Scientist: The target is a bacterial DUF1330 domain-containing protein: MSAYLVGDITITDAEAYAEYAKLVPSIIEKHAGRYLVRGGNAEIREGDWEPDRMVVLEFPSKQAAIDFLEDPAYAPVAAIRHANAETRLVLVEGYE

The starting binder is a nanobody: EVQLVESGGGLVQPGRSLTLSCAASGFDIDDSINGWYRQAPGKQRELVAAIYKKVTFYADSVKGRFTISRDNAKNSIYLQMNSLRPEDTALYYCALYAIEEIDGVYSFSLYWGQGTQVTVSS

Structure prediction before any mutation:
Amino acid sequence: MSAYLVGDITITDAEAYAEYAKLVPSIIEKHAGRYLVRGGNAEIREGDWEPDRMVVLEFPSKQAAIDFLEDPAYAPVAAIRHANAETRLVLVEGYE
Amino acid sequence: EVQLVESGGGLVQPGRSLTLSCAASGFDIDDSINGWYRQAPGKQRELVAAIYKKVTFYADSVKGRFTISRDNAKNSIYLQMNSLRPEDTALYYCALYAIEEIDGVYSFSLYWGQGTQVTVSS
């Protein structure tokens, strides 16, 4: 069953965040993940949620997404994002 | 071949300071992410501090007490540890995150030093 990492990222230092963005795709691919949404234009249709940079990653399983998040190679790359963006990130199982 | 040699660990009393050093060879630290990890007995290895270009990161438990720096001319990475606590007792590892292009494939390789022990005890 596929699983999804859904992120709402508010970038606080664009130049530094860009360095993170270069590094993370190879680690995502290592865990068989892929981008479904990567900063695409977002339009508010209902409610008062005002997302910034939206990211959606698809993984072949919840365990694959967890393995990505816990990969030692990801930790320092994630730290670049944490220092240079405010992130809301949720891992959710897909619908069959 | 990438090699990382740590030094500066030791036994110190609480409240004292230590400076850890990591001499890198085989890769230019200027083009890499450099980090310090630590692993206490019975715990998982955790990221303590990292530096990439002008960007630094610190774990919440060490903010304001630890400072990561590097000297590109000496290809060396440093961790200044002030106001040490017993909870900082761990094996500290230098890490180098190399970005390499091999046959058109962009890869991210992680190298570790052997570790240097820091013990904070009365």

How does it sit?

Colleague: Every structure and outcome here is computed by a model, without experimental confirmation. Numbering runs sequentially along each chain, not by an antibody scheme.

The nanobody lies against target helices. In its CDR2 loop, Y52 hydrogen-bonds to target E19 and touches I80, K53 forms a salt bridge with E19, and V55 and F57 meet target A16 and A79, respectively. Binder I33 in CDR1 and I99 in CDR3 share target L23. Also in CDR3, Y97 covers target A73 and P76, and F108 covers target I27 and V77. Framework Y37 hydrogen-bonds to the backbone of target P72.

Scientist: What does Y97->I do in the binder?

Colleague: It is predicted to be neutral. Isoleucine still covers target A73 and P76, so those contacts apparently need no ring. Elsewhere, binder Y52 loses its hydrogen bond, and F108 trades target V77 for S26. The start remains the running best, which changes only when a variant improves on it.

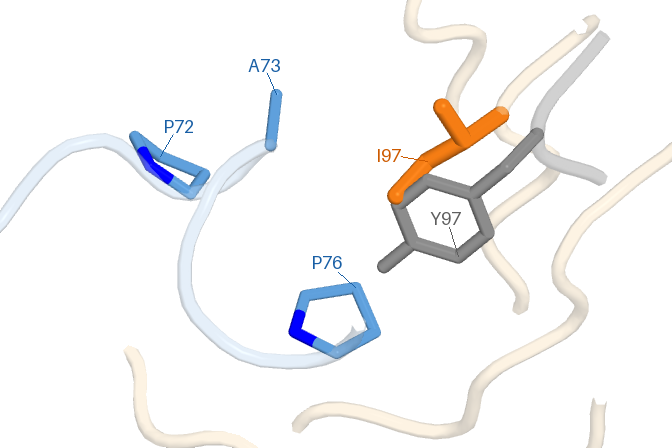
Binder Y97->I beside target P72, A73 and P76, with the old side chain gray, the new one orange and target residues blue. These views use one predicted model apiece and draw its polar contacts as dashes; the description keeps to bonds found in a majority of the models.

Scientist: And F57->L in CDR2?

Colleague: Little change is expected. Leucine keeps target A79 and adds A75, while binder K53 loses its salt bridge. F57 stays.

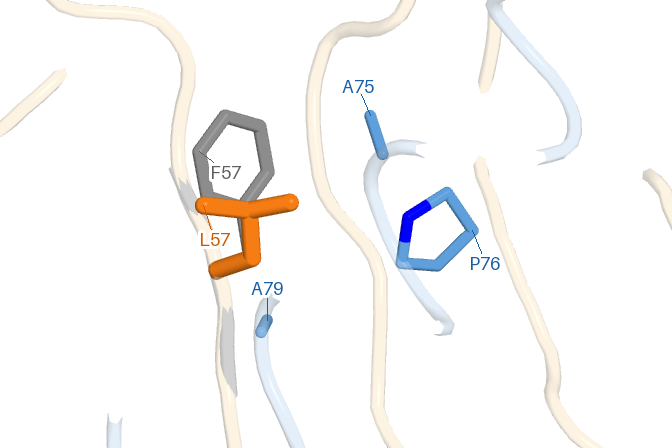
F57->L near target A75, P76 and A79, with the old binder overlaid on the new pose.

Scientist: What about V55->F nearby?

Colleague: That is expected to help. Valine reaches only target A16, whereas phenylalanine also lies against E19, plausibly covering the nonpolar stem of that glutamate. This becomes the running best.

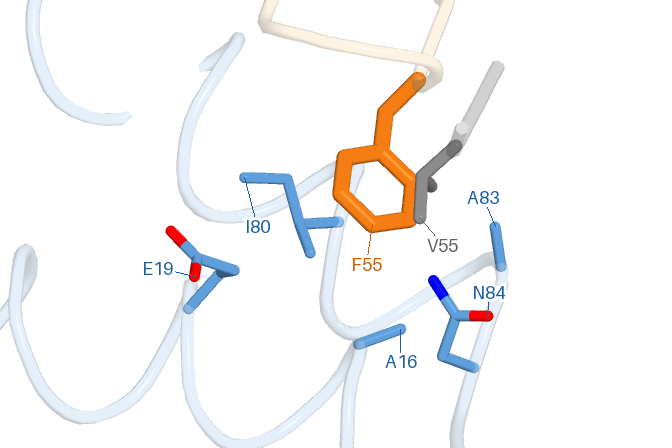
V55->F with target A16, E19 and I80.

Scientist: And F108->L in CDR3?

Colleague: It is predicted to be beneficial and is carried forward. In the running best, phenylalanine touches target L23, I27 and V77, while leucine keeps only L23. The contacts alone do not explain the gain.

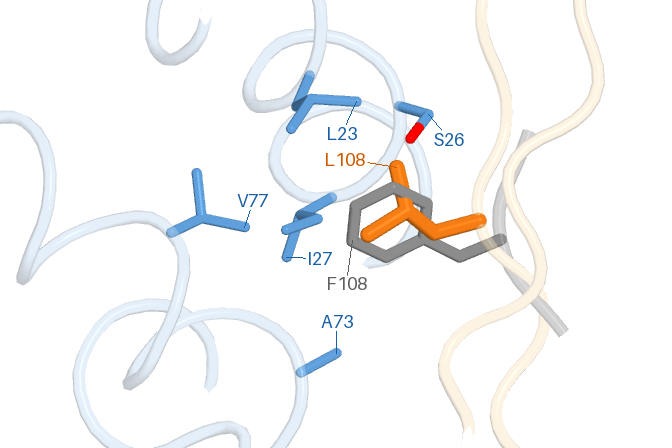
F108->L with target L23, I27 and V77.

Scientist: How does L110->M fare in the same loop?

Colleague: By the model, binding is about as likely. Methionine settles against target P72 and A73, which leucine only grazes, but the closer contact brings no clear benefit. L110 stays.

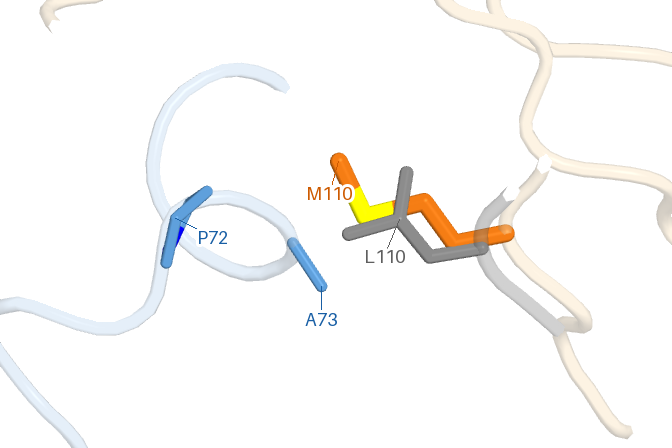
L110->M beside target P72 and A73.

Scientist: Suppose Y52->I, K53->N and F55->W come together?

Colleague: They are expected to hurt and are dropped. Tryptophan keeps the contacts of F55, but target E19 loses both its hydrogen bond from Y52 and its salt bridge from K53. Isoleucine sits on target P76 and I80, and asparagine finds no lasting partner. Leaving the carboxylate unpaired is a plausible cost, though no edit is isolated.

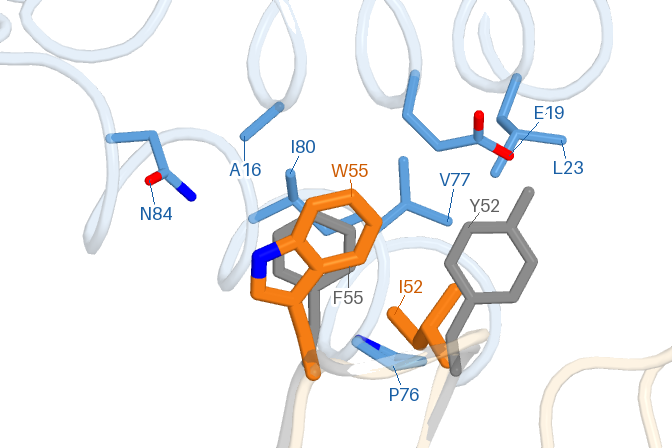
Y52->I and F55->W with target A16, E19, P76 and I80.

Scientist: What of F57->M, Y97->R and L108->F?

Colleague: That variant is predicted to be strongly deleterious and is discarded. The old residues meet a largely nonpolar surface, including target L23, P76 and A79. The model cannot place the variant reliably, so there are no new contacts to interpret.

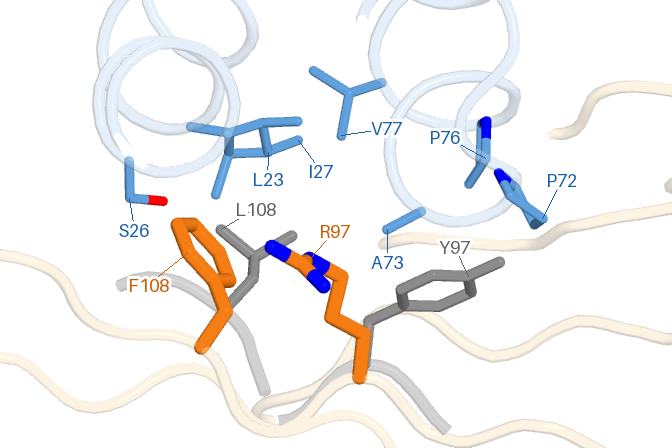
Y97->R and L108->F with target L23, P72, A73 and P76.

Scientist: And L108->P alone?

Colleague: It is less likely to bind, by the model, so leucine stays. Proline touches target S26 instead of L23. Binder Y97 shifts toward target I27 and V77, losing P76 and a hydrogen bond to the P72 backbone. Proline's constrained backbone may reshape CDR3, at a cost that a new backbone bond from binder Y106 to target S26 does not offset.

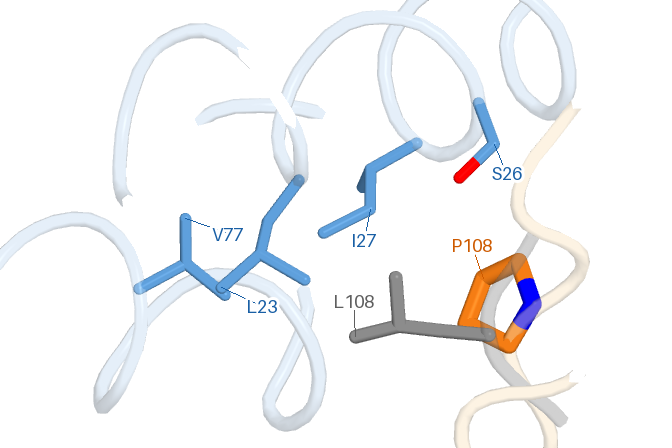
L108->P with target L23, S26, I27 and V77.

Scientist: How about K53->Y, F55->I and L108->V?

Colleague: Together they are expected to hurt greatly, and none is kept. Tyrosine only brushes target E19, where lysine makes a salt bridge. Isoleucine trades E19 for target I80, and the shorter valine scarcely reaches target L23. Any of these losses could contribute.

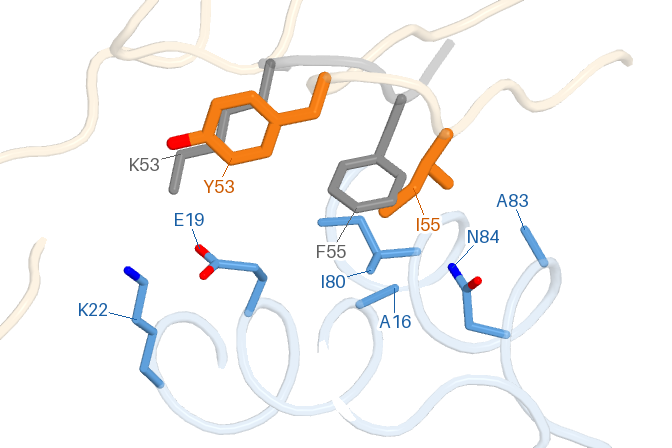
F55->I and K53->Y with target A16, E19, K22 and I80.

Scientist: And Y52->W, F55->Q and L108->N?

Colleague: The model makes this variant far less likely to bind, so it is set aside. Glutamine hydrogen-bonds to target N84, and asparagine to target S26 and the L23 backbone. However, tryptophan keeps only target I80, and the old residues' packing against A16, E19 and L23 goes, along with the hydrogen bond to E19. The new polar bonds seem a poor exchange.

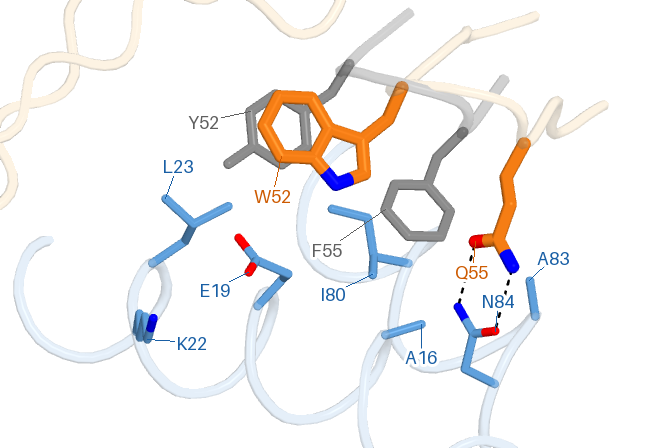
Y52->W and F55->Q with target E19, L23, I80 and N84.

Scientist: What happens with I29->V, Y97->I and S107->T?

Colleague: They are predicted to be strongly beneficial, giving a new running best. Position 29 in CDR1 has no stable target contact with either residue, and 107 still only skims target S26. I97 keeps target A73 and P76 but releases P72. Meanwhile binder L110 closes onto P72 and A73, and the L108 backbone gains a hydrogen bond to target S26. CDR3 may be seated better, but no single edit earns the credit: Y97->I alone is neutral in the starting design.

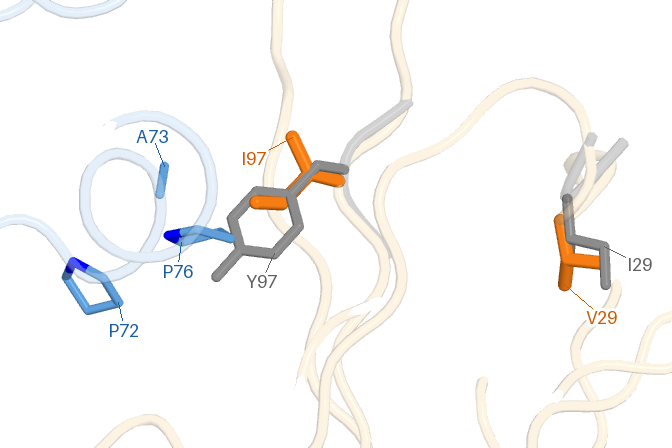
Y97->I and I29->V with target P72, A73 and P76.

Scientist: From there, what about I97->Y, Y106->F and L108->F?

Colleague: That set is expected to hurt badly and is rejected. Y97 holds target A73 but misses P76. F108 meets target L23 and I27, as leucine now does, but loses the backbone bond to S26. F106 gains such a bond and stays on target K22. Rings at 97 and 108 may suit this loop less well, though their effects are not separated here.

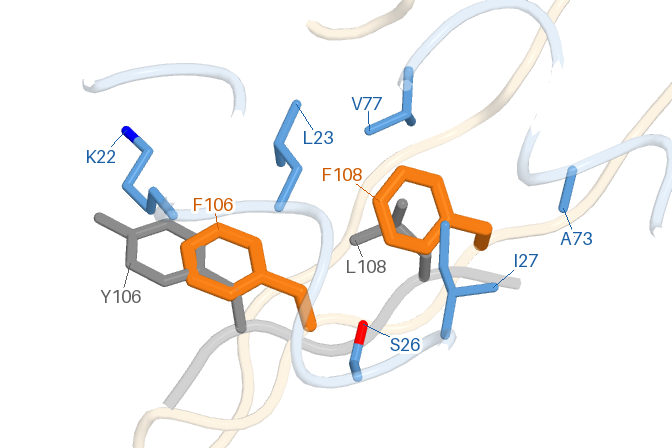
L108->F and Y106->F with target K22, L23, S26 and I27.

Scientist: What does L110->M do in this background?

Colleague: It is again predicted to be neutral. Both side chains now cover target P72 and A73, and binder L108 adds packing against target S26. L110 is retained.

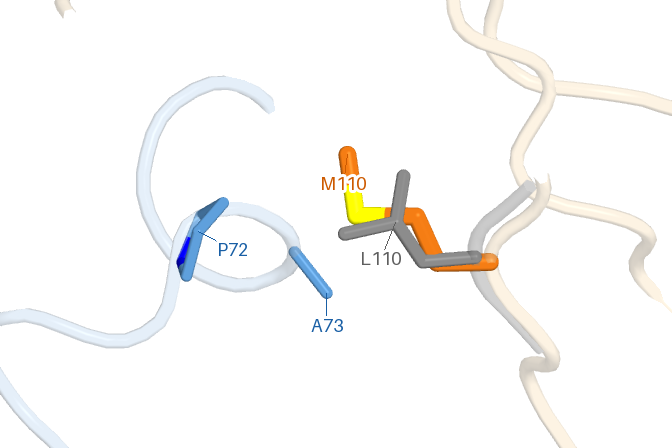
L110->M next to target P72 and A73.

Scientist: And A50->I, F57->S and I99->L?

Colleague: Binding becomes much less likely, by the model, so the running best stands. Isoleucine reaches target P76 better than alanine, and L99 keeps target L23, but serine nearly loses A79. Elsewhere, binder Y37, F55 and L108 lose packing against target P72, E19 and L23, respectively. The disturbance is widespread and cannot be pinned on one edit.

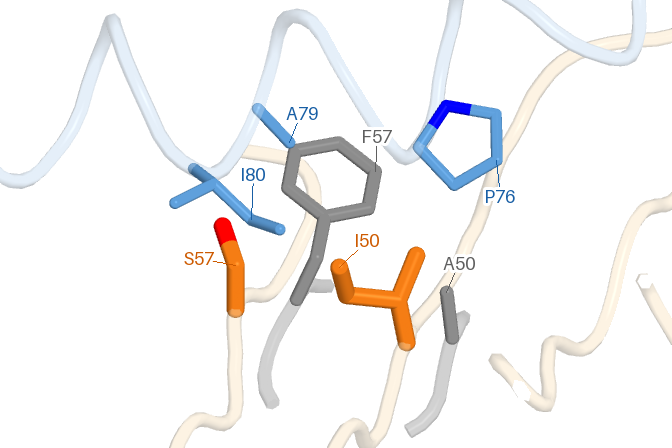
A50->I and F57->S with target P76, A79 and I80.

Scientist: What about Y106->F by itself?

Colleague: No real change is expected. Either ring rests against target K22, so the hydroxyl looks dispensable. This points to the edits at 97 and 108 in the earlier variant containing F106. Y106 stays.

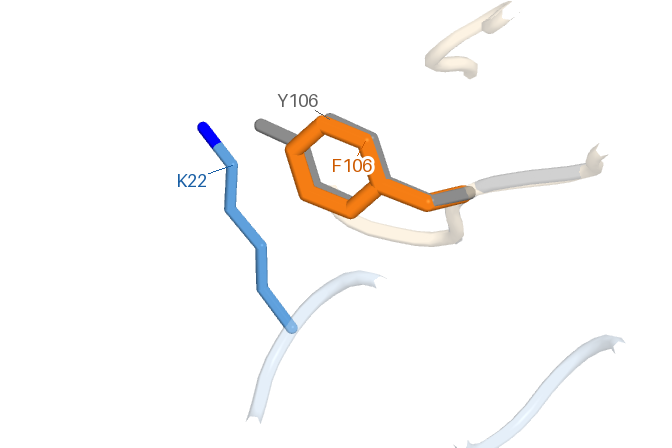
Y106->F beside target K22.

Scientist: How do D30->S, F57->Y and T107->Y fare?

Colleague: They are predicted to be neutral and are not kept. Position 30 stays off the interface, Y57 preserves the contact with target A79, and 107 remains marginal. The backbone bond to target S26 passes from binder L108 to Y106.

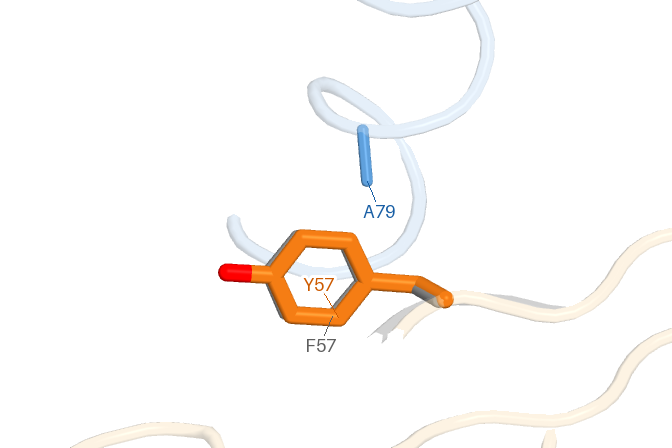
F57->Y beside target A79.

Scientist: And K54->R in CDR2?

Colleague: It is expected neither to help nor to hurt. Lysine grazes target E15, and arginine also approaches D13 and A16 without forming a salt bridge. Binder F55 picks up target I80, but K54 stays.

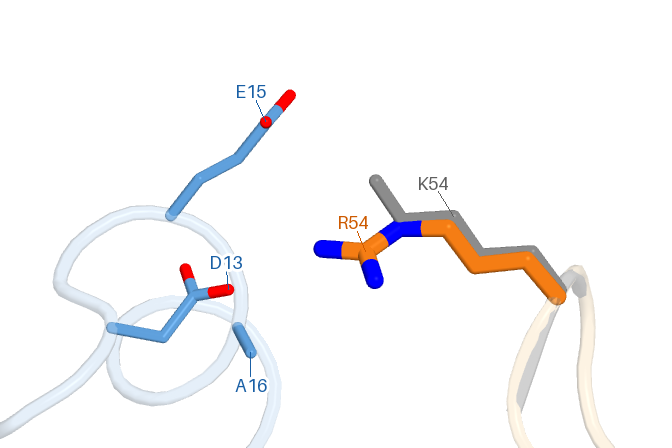
K54->R with target D13, E15 and A16.

Scientist: Which design is best overall?

Colleague: The one carrying I29->V, V55->F, Y97->I, S107->T and F108->L: EVQLVESGGGLVQPGRSLTLSCAASGFDVDDSINGWYRQAPGKQRELVAAIYKKFTFYADSVKGRFTISRDNAKNSIYLQMNSLRPEDTALYYCALIAIEEIDGVYTLSLYWGQGTQVTVSS

By the model, it is far more likely to bind than the start, and its interface is predicted with confidence.

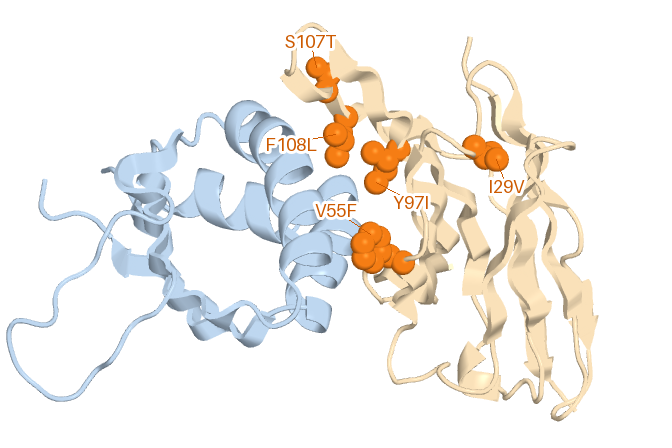
The final complex, with the target pale blue, the binder pale orange and side chains that differ from the start as orange spheres.

Scientist: So what does this target want from a binder?

Colleague: The predictions favor broad nonpolar packing with a few polar anchors. In CDR2, they favor Y52 and positively charged K53 pairing with target E19, phenylalanine at 55 over target A16 and E19, and a sizeable hydrophobic or aromatic residue at 57 against target A79.

In CDR3, they favor leucine at 108 on target L23 and I27, with a loop backbone bond to S26. Isoleucine at 97 over target A73 and P76 is favored in company with binder V29 and T107. Position 106 accepts tyrosine or phenylalanine, and 110 leucine or methionine. Framework Y37, L47 and W112 complete the surface around target P72 to P76, though no variant probes them.

The predictions disfavor proline at 108 and combinations that strip target E19 of its partners, shrink binder 57 to serine, put arginine at 97, or exchange nonpolar packing for polar side chains at 55 and 108.